# Antibody Fv variants against a Bacillus BsuPI domain protein

The target was the intracellular proteinase inhibitor BsuPI domain-containing protein from Bacillus.

Target sequence: MENQEVVLSVDAIQEPEQIKFNMSLKNQSERAVEFQFSTGQKFELVVYDSDNKERYRYSKDKMFTQAFQNMTLEPGETYDFSDVWKEVPEPGTYEVKVTFKGKAENLKQVQAVQEFEVK

Starting Fv, numbered sequentially along each chain: VH: EVQLVESGGGLVQPGGSLRLSCAASGFTFRYSMMNWVRQAPGKGLEWVGEIINLFGKYTTHYAESVKGRFTISRDDSKNSLYLQMNSLKTEDTAVYYCARFDPGGFRPSGFKPQEDPWGQGTTVTVSS VL: DIVMTQTPLSLSVTPGQPASISCKSSQSLLEGDGYTYLNWVLQKPGQSPQRLIYEVSNRDSGVPDRFSGSGSGTDFTLKISRVEAEDVGVYYCMQLLGLPTFGQGTKLEIK

The predicted pose of the binder on its target:
Amino acid sequence: MENQEVVLSVDAIQEPEQIKFNMSLKNQSERAVEFQFSTGQKFELVVYDSDNKERYRYSKDKMFTQAFQNMTLEPGETYDFSDVWKEVPEPGTYEVKVTFKGKAENLKQVQAVQEFEVK
Amino acid sequence: EVQLVESGGGLVQPGGSLRLSCAASGFTFRYSMMNWVRQAPGKGLEWVGEIINLFGKYTTHYAESVKGRFTISRDDSKNSLYLQMNSLKTEDTAVYYCARFDPGGFRPSGFKPQEDPWGQGTTVTVSS
Amino acid sequence: DIVMTQTPLSLSVTPGQPASISCKSSQSLLEGDGYTYLNWVLQKPGQSPQRLIYEVSNRDSGVPDRFSGSGSGTDFTLKISRVEAEDVGVYYCMQLLGLPTFGQGTKLEIK
């Protein structure tokens, strides 16, 4: 299936005053994948609480240029990146959704979803 | 080996036209954001324009000083970049470079250093 | 357009002594992706320009470690810890956040 050629994962790590999100984008295929970006926004990350209310969004209060960029992800190659939510919310179950904004021919948009606990 | 080679410079009268070429090798040209930069005698670097190929759609941007007079094009099948210069003025006298600029930023871990190649330059002289 | 302003425009240095070049941008070069799109370019006498440093502080391959870049936001610095004769030329800061622009250049000469 095309969504298994490039896999995105996310891991949420609670720290004393923040939640850190570690993302990994891996090309599991035998072919290089060329991603093109039409803006400076390379990904989106949104956190929802147990009531499905949006609590955090990576792009909120950020401005992105219209600069075009390309990124080649070679066979077996992994790109690691991160984001930080600079607060710790009330204890409970949360869900993080990450959308990679790069576009590639014949590839559906790459996404990851992960539940995590805040204590 | 990554390489850019400009050609087509020469002497031209004000109001004339000239077409510059840039031959590229050693990298995937069709994915590269290609640029023209010029340097007037004894002066600094001045960006002239860029051309971007996003899945077959070409987008160009120009410095205000050349907009309407210069046209950038590319032939990705020939790894070639072009600058058509019309209505030339004496202030267009310069060495013209083609260059690839990679903004960088969002990259795989362990990404090899990317060169931003520049050509050797080709000289355009606009003089009576 | 993002205006890039360099100081000084000319610098004469005794070999073995340090040199420092300042670059200021008319707006922050920090993109929403967390990267700062500021490069340093050197044009040696009679040569084409070549990139020395990308993303503020990363040296290109073959660039000696006596070159270092620093800064954030709108204020950037290129330092050479010990100037050598091969370092002569014109140094430009440039930005790739928007349409590319260059500083005026800093001519480095040996005393």
């Amino acid at each position: 299936m095309e969504n298994q050629e490039v896999v995105l994962s996310v891991d949420a790590i609670q720290e004393p005053e923040q939640i850190k999100f570690n993302m990994s984008l891996k090309n599991q295929s035998e072919r290089a994948v060329e991603f093109q970006f039409s803006t400076g926004q390379k990904f989106e990350l949104v956190v929802y609480d147990s009531d499905n209310k949006e609590r955090y969004r990576y792009s909120k209060d950020k401005m992105f240029t219209q600069a075009f960029q390309n990124m080649t992800l070679e066979p077996g190659e992994t790109y690691d990146f991160s984001d930080v939510w600079k607060e710790v919310p009330e204890p409970g179950t949360y869900e993080v959704k990450v959308t990679f904004k790069g576009k590639a021919e014949n590839l559906k948009q790459v996404q990851a979803v992960q539940e995590f606990e805040v204590k | 080996e990554v390489q850019l080679v400009e050609s087509g410079g020469g002497l031209v009268q004000p109001g004339g036209s000239l077409r510059l070429s840039c031959a590229a090798s050693g990298f995937t040209f069709r994915y590269s954001m290609m640029n023209w930069v010029r340097q007037a005698p004894g002066k600094g670097l001045e960006w002239v324009g860029e051309i971007i190929n996003l899945f077959g759609k070409y987008t160009t941007h120009y410095a205000e000083s050349v907009k309407g007079r210069f046209t950038i094009s590319r032939d990705d099948s020939k790894n070639s970049l072009y600058l058509q210069m019309n209505s030339l003025k004496t202030e267009d006298t310069a060495v013209y470079y083609c260059a690839r600029f990679d903004p960088g930023g969002f990259r795989p871990s362990g990404f090899k250093p990317q060169e931003d190649p520049w050509g050797q330059g080709t000289t355009v002289t606009v003089s009576s | 357009d993002i205006v890039m302003t360099q100081t000084p425009l000319s610098l004469s240095v005794t070999p073995g002594q340090p040199a420092s070049i300042s670059c200021k941008s008319s707006q922050s070069l920090l993109e929403g992706d967390g990267y700062t799109y500021l490069n340093w370019v050197l044009q040696k006498p009679g040569q084409s320009p070549q990139r020395l440093i990308y993303e503020v502080s990363n040296r290109d391959s073959g660039v000696p470690d006596r070159f270092s870049g620093s800064g954030s936001g709108t204020d950037f610095t290129l330092k050479i810890s010990r100037v050598e004769a091969e370092d002569v030329g014109v140094y430009y800061c440039m930005q790739l956040l928007g349409l590319p622009t260059f500083g005026q250049g800093t001519k480095l000469e040996i005393k």

All structures and binding effects described here were predicted by computation, and none was measured experimentally.

## CDR-H3 and the target strands

Step 1 made the replacement VH F106S in CDR-H3, where the phenylalanine had nestled among target Phe37, Lys42, Phe43, Met71, Tyr79, Phe81 and Phe100. Predicted binding was weaker, and the starting design remained the parent sequence. The variant could not be placed reliably on the target, but serine was probably too small and polar for this largely hydrophobic patch.

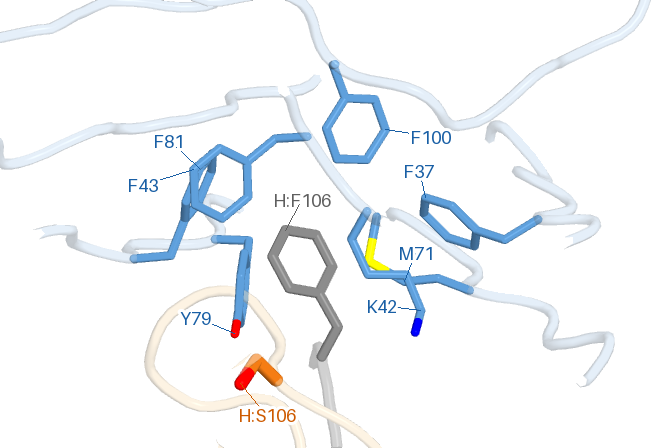
VH F106S laid onto the earlier pose near target Phe37, Met71 and Tyr79, with the old side chain gray, the new one orange and target residues blue. In every panel, a dashed line is a polar contact in that particular model; the text follows the consensus of the predictions, so the two can differ.

Step 2 introduced VH F111R further along CDR-H3, at a phenylalanine with no persistent target contact. It scored above the parent sequence and was carried forward. The arginine formed a salt bridge with target Glu77 and a hydrogen bond to the backbone of target Thr72. Its long, charged side chain apparently reached polar partners that the ring could not use.

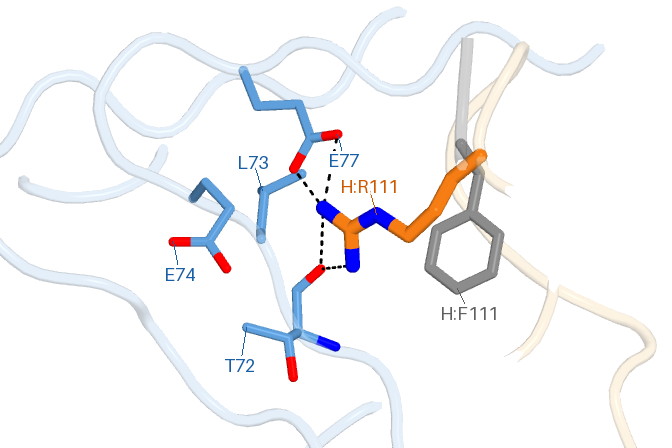
VH F111R with target Thr72, Leu73, Glu74 and Glu77.

## The loops around target Gln36 and Thr65

Step 3 tested VH L54S in CDR-H2, where leucine had rested against target Gln36 and Phe68. Predicted binding was essentially unchanged, and the leucine was kept. Serine held no lasting contact, and VL Gly32 lost its backbone hydrogen bond with target Met63. The leucine's packing therefore seemed to contribute little.

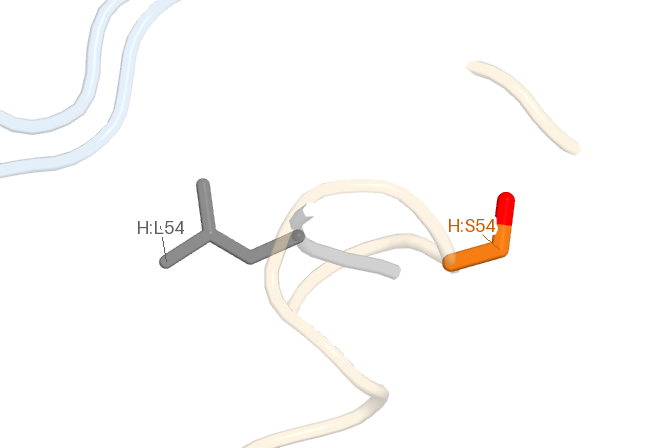
VH L54S, with the earlier binder laid onto the new pose and no target residue near enough to draw.

Step 4 combined VH Y31N in CDR-H1 with VL G32S in CDR-L1. The tyrosine had touched target Glu34 and hydrogen-bonded to target Glu105 and, through its backbone, Asn70; the glycine had shared a backbone hydrogen bond with target Met63. The calculation strongly disfavored the pair, which was dropped. No dependable bound structure emerged, so the cost of losing the ring could not be separated from that of enlarging the glycine.

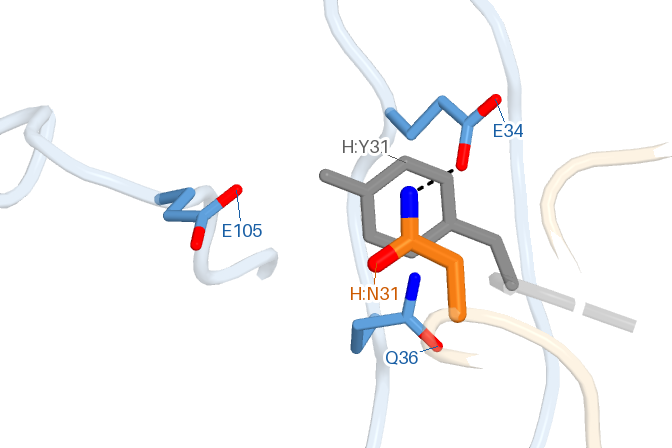
VH Y31N with target Glu34, Gln36 and Glu105.

Step 5 paired VH R107P in CDR-H3 with VL E31S in CDR-L1. The arginine had only grazed target Met71 and Tyr79, while the glutamate had lain against target Gly40, Phe64 and Thr65, hydrogen-bonding to that threonine's backbone and side chain. Predicted binding was much stronger, and both replacements entered the parent sequence. Proline sat against target Tyr79, and serine still touched target Thr65 and bonded to its backbone. VH Gly105 gained a backbone hydrogen bond to target Lys42, and VH Phe106 reached target Gln69 and Asn70, although VH Pro108 left target Glu77. Proline may have steadied CDR-H3 while serine offered a more compact fit, but neither effect was isolated.

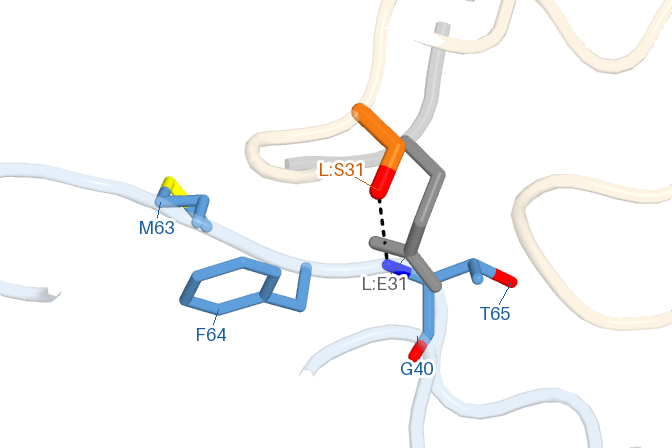
VL E31S with target Gly40, Met63, Phe64 and Thr65.

Step 6, VL S31I, replaced the serine bonded to the backbone of target Thr65. It scored far below the parent sequence and was set aside. Isoleucine touched target Phe64 and Thr65 without that hydrogen bond, and VL Asp33 lost its salt bridge to target Lys42. A branched, nonpolar side chain probably both removed a useful bond and disturbed its neighbors.

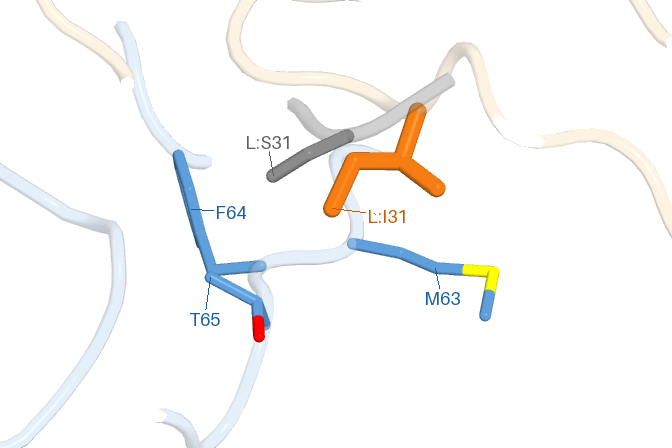
VL S31I beside target Met63, Phe64 and Thr65.

Step 7 joined VH P103L in CDR-H3 with VL G32A. The proline had contacted target Ala67 and Gln69, and the glycine backbone had bonded to target Tyr58 and Met63. Predicted binding was much weaker, so neither was retained. Leucine kept the proline's partners; alanine met target Lys62 and Phe64 and kept the Met63 bond but lost the one to Tyr58. VH Arg30 also lost a salt bridge to target Glu105. Proline and glycine both shape loops, so either replacement might have altered the fit.

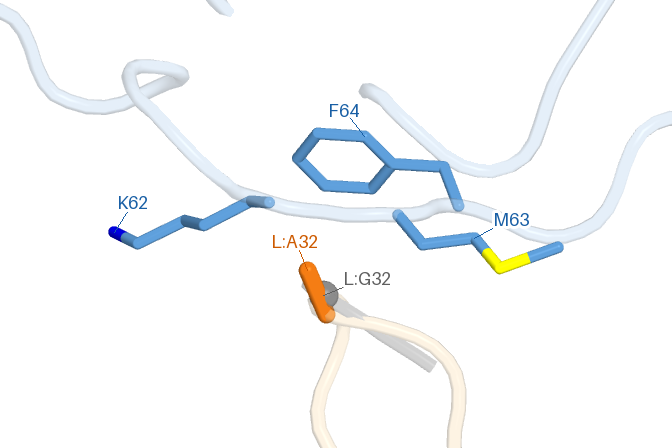
VL G32A with target Lys62, Met63 and Phe64.

Step 8 made VH F55G in CDR-H2 and VL D33T in CDR-L1. The phenylalanine had leaned on target Gln36 and Glu105, and the aspartate had touched target Gly40 and Phe64 while pairing with Lys42. This variant was heavily disfavored by the calculation and discarded. The binder shifted on the target, with glycine making a backbone hydrogen bond to target Gln36 and threonine touching only target Phe64. Loss of the ring, the salt bridge or both could have been responsible.

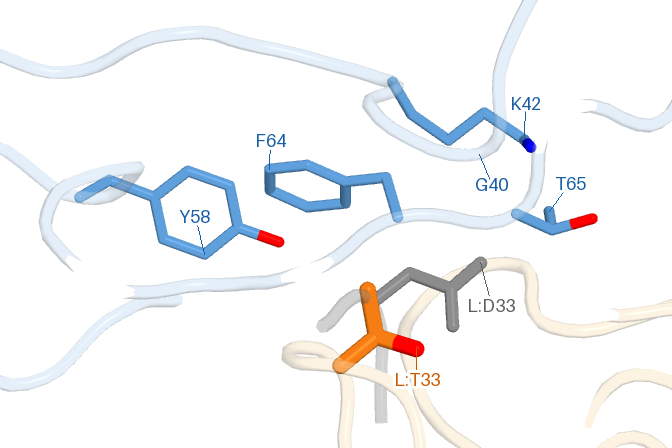
VL D33T with target Gly40, Lys42, Tyr58, Phe64 and Thr65.

## Contacts along target Phe64 to Tyr79

Step 9 coupled VH N53T in CDR-H2 with VH P107R. The asparagine had hydrogen-bonded to target Gln36, and the proline had lain against target Tyr79. The pair scored far below the parent sequence, which stayed in place. Threonine bonded to target Gln36 through its backbone, arginine found no stable partner, and VH Gly105 lost its bond to target Lys42. This was consistent with proline organizing CDR-H3, though the threonine may have shared the blame.

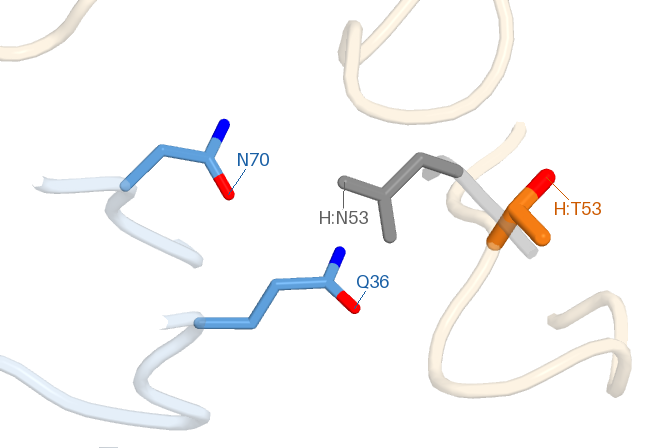
VH N53T with target Gln36 and Asn70.

Step 10 placed VH G104R in CDR-H3, where the glycine backbone had hydrogen-bonded to target Gln69. Predicted binding weakened, and glycine was retained. Arginine made no consistent contact, and VH Phe106 no longer reached target Asn70. The loop probably needed glycine's small size or flexibility to lie close to this strand.

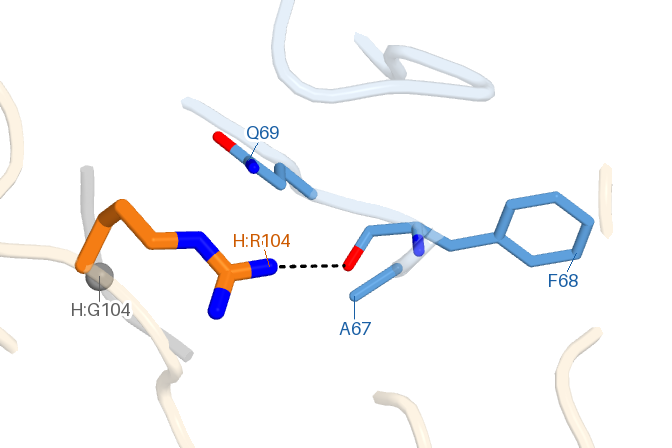
VH G104R with target Ala67, Phe68 and Gln69.

Step 11 tried VL S31L, again exchanging the serine that bonded to target Thr65. The calculation strongly disfavored it, and it was not adopted. Leucine touched target Met63, Phe64 and Thr65, but the serine's hydrogen bond vanished, as did that between VL Gly32 and target Tyr58. As with isoleucine, added nonpolar contact seemed a poor trade for polar bonds.

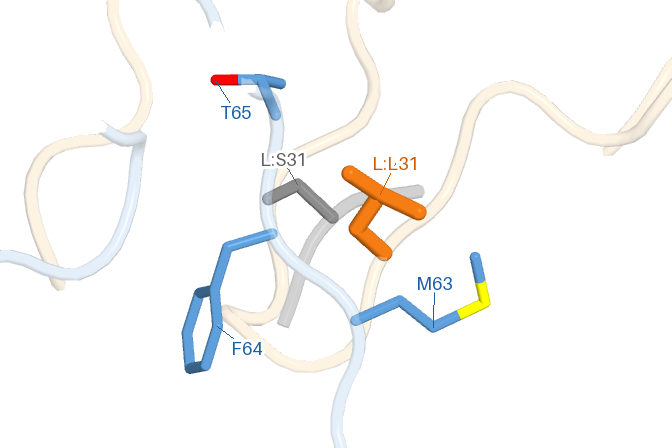
VL S31L beside target Met63, Phe64 and Thr65.

Step 12 made VL L97F in CDR-L3, where leucine had touched target Thr65 and bonded to it through its own backbone. Predicted binding was stronger, and the variant became the parent sequence. Phenylalanine preserved both interactions and also reached target Phe64, while VL Tyr37 gained packing against target Gln69. The larger ring likely helped by engaging an aromatic partner without sacrificing the hydrogen bond.

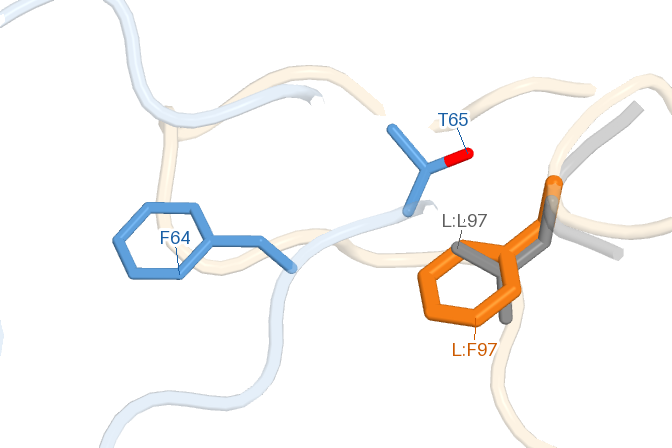
VL L97F with target Phe64 and Thr65.

Step 13 introduced VH F106P, at a residue that by then contacted target Phe37, Lys42, Gln69, Asn70, Met71 and Tyr79. It scored below the parent sequence and was dropped. Proline maintained none of these contacts, and VH Pro107 lost a backbone hydrogen bond to target Tyr79. Together with the serine variant, this suggested that the patch needed a large hydrophobic side chain.

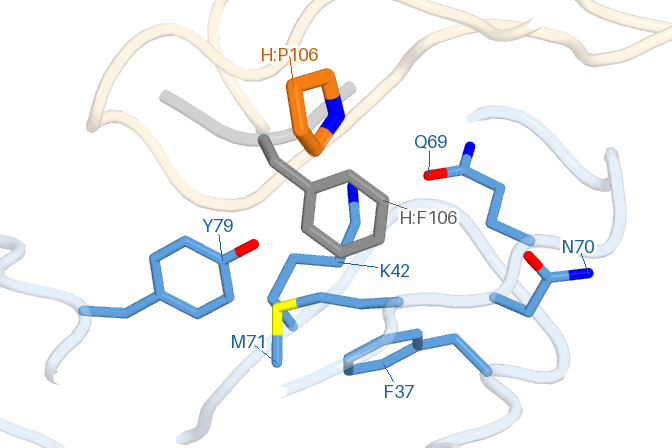
VH F106P with target Phe37, Lys42, Gln69, Asn70, Met71 and Tyr79.

## CDR-H1, CDR-H2 and CDR-L1

Step 14 combined VH R30S in CDR-H1 with VH F55A. The arginine had formed a salt bridge with target Glu105, and the ring had rested on target Gln36 and Glu105. The pair was disfavored by the calculation and left out. Serine had no lasting partner, alanine only brushed target Gln36 and Phe68, and VH Asn53 lost its bond to target Gln36. Shortening both side chains probably loosened this region, though their separate costs remained unknown.

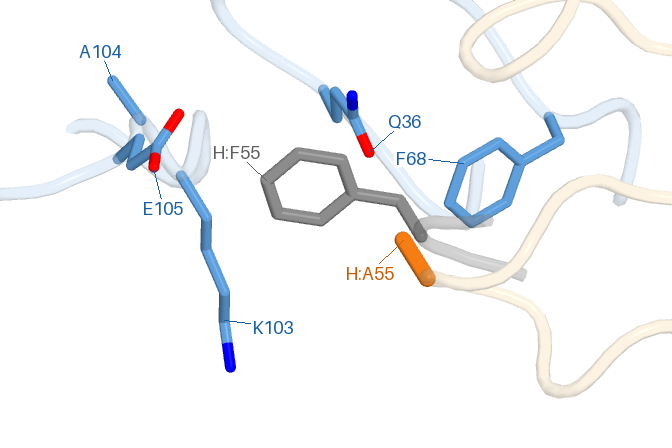
VH F55A with target Gln36, Phe68, Lys103, Ala104 and Glu105.

Step 15 tested VL S31D at the serine bonded to the backbone of target Thr65. Predicted binding was weaker, so serine stayed. Aspartate touched target Phe64 but lacked the hydrogen bond, and VL Gly32 and VL Asp33 both lost contacts. Polarity alone appeared insufficient, perhaps because a carboxylate cannot donate a hydrogen bond as a hydroxyl can, and adds negative charge near VL Asp33.

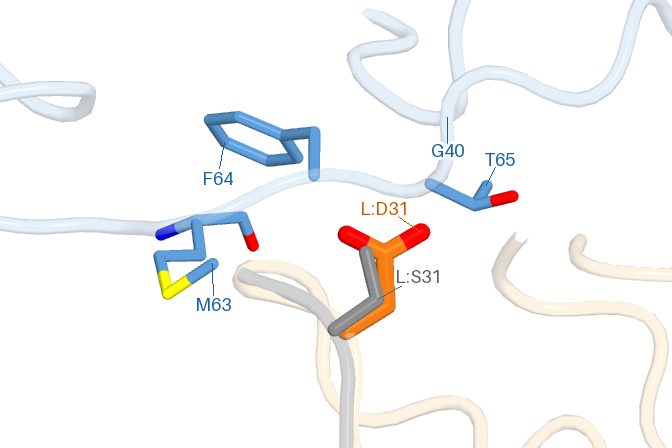
VL S31D with target Gly40, Met63, Phe64 and Thr65.

Step 16 made VH Y31T, where tyrosine had lain against target Glu34 and bonded through its backbone to target Asn70. The variant scored below the parent sequence and was not kept. Threonine preserved the backbone bond and hydrogen-bonded to target Glu34, while nearby contacts rearranged and VH Met33 left target Phe68. The new polar bond apparently did not make up for the ring's packing.

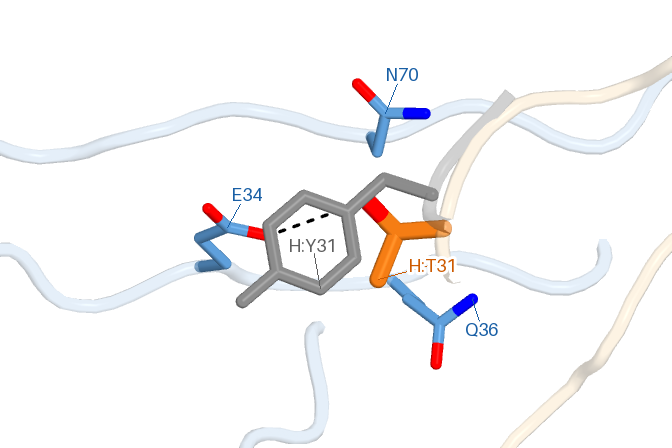
VH Y31T with target Glu34, Gln36 and Asn70.

## The interface as a whole

The best design was that of step 12, carrying VH R107P, VH F111R, VL E31S and VL L97F. Its predicted binding was much stronger than that of the starting Fv, and its interface was modelled with confidence.

Final sequence: VH: EVQLVESGGGLVQPGGSLRLSCAASGFTFRYSMMNWVRQAPGKGLEWVGEIINLFGKYTTHYAESVKGRFTISRDDSKNSLYLQMNSLKTEDTAVYYCARFDPGGFPPSGRKPQEDPWGQGTTVTVSS VL: DIVMTQTPLSLSVTPGQPASISCKSSQSLLSGDGYTYLNWVLQKPGQSPQRLIYEVSNRDSGVPDRFSGSGSGTDFTLKISRVEAEDVGVYYCMQLFGLPTFGQGTKLEIK

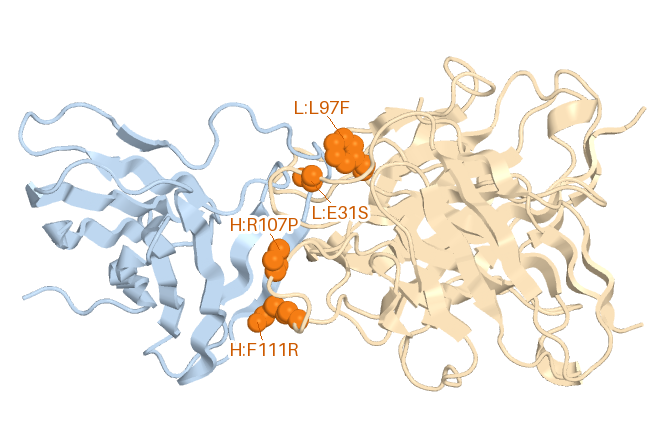
The whole final complex, with the target pale blue, the binder pale orange and side chains that differ from the start as orange spheres.

In CDR-H3, the predictions favored a large aromatic residue at VH 106 against target Phe37, Met71 and Tyr79, arginine at VH 111 to pair with target Glu77, and glycine at VH 104. Proline at VH 107 also appeared useful, though it was only changed alongside other replacements.

Around target Phe64 and Thr65, they favored a small, neutral, hydrogen-bonding side chain at VL 31 and an aromatic ring at VL 97. Near target Glu34 they preferred tyrosine at VH 31, whereas VH 54 tolerated serine. Paired replacements gave less direct support for keeping VL Gly32, VH Asn53, VH Phe55 and VH Pro103, along with the salt bridges from VL Asp33 to target Lys42 and from VH Arg30 to target Glu105.

The changes to avoid, according to the predictions, were shrinking the aromatic residues at VH 31 and VH 106, putting bulky or acidic side chains at VL 31, and enlarging loop glycines whose backbones bonded to the target.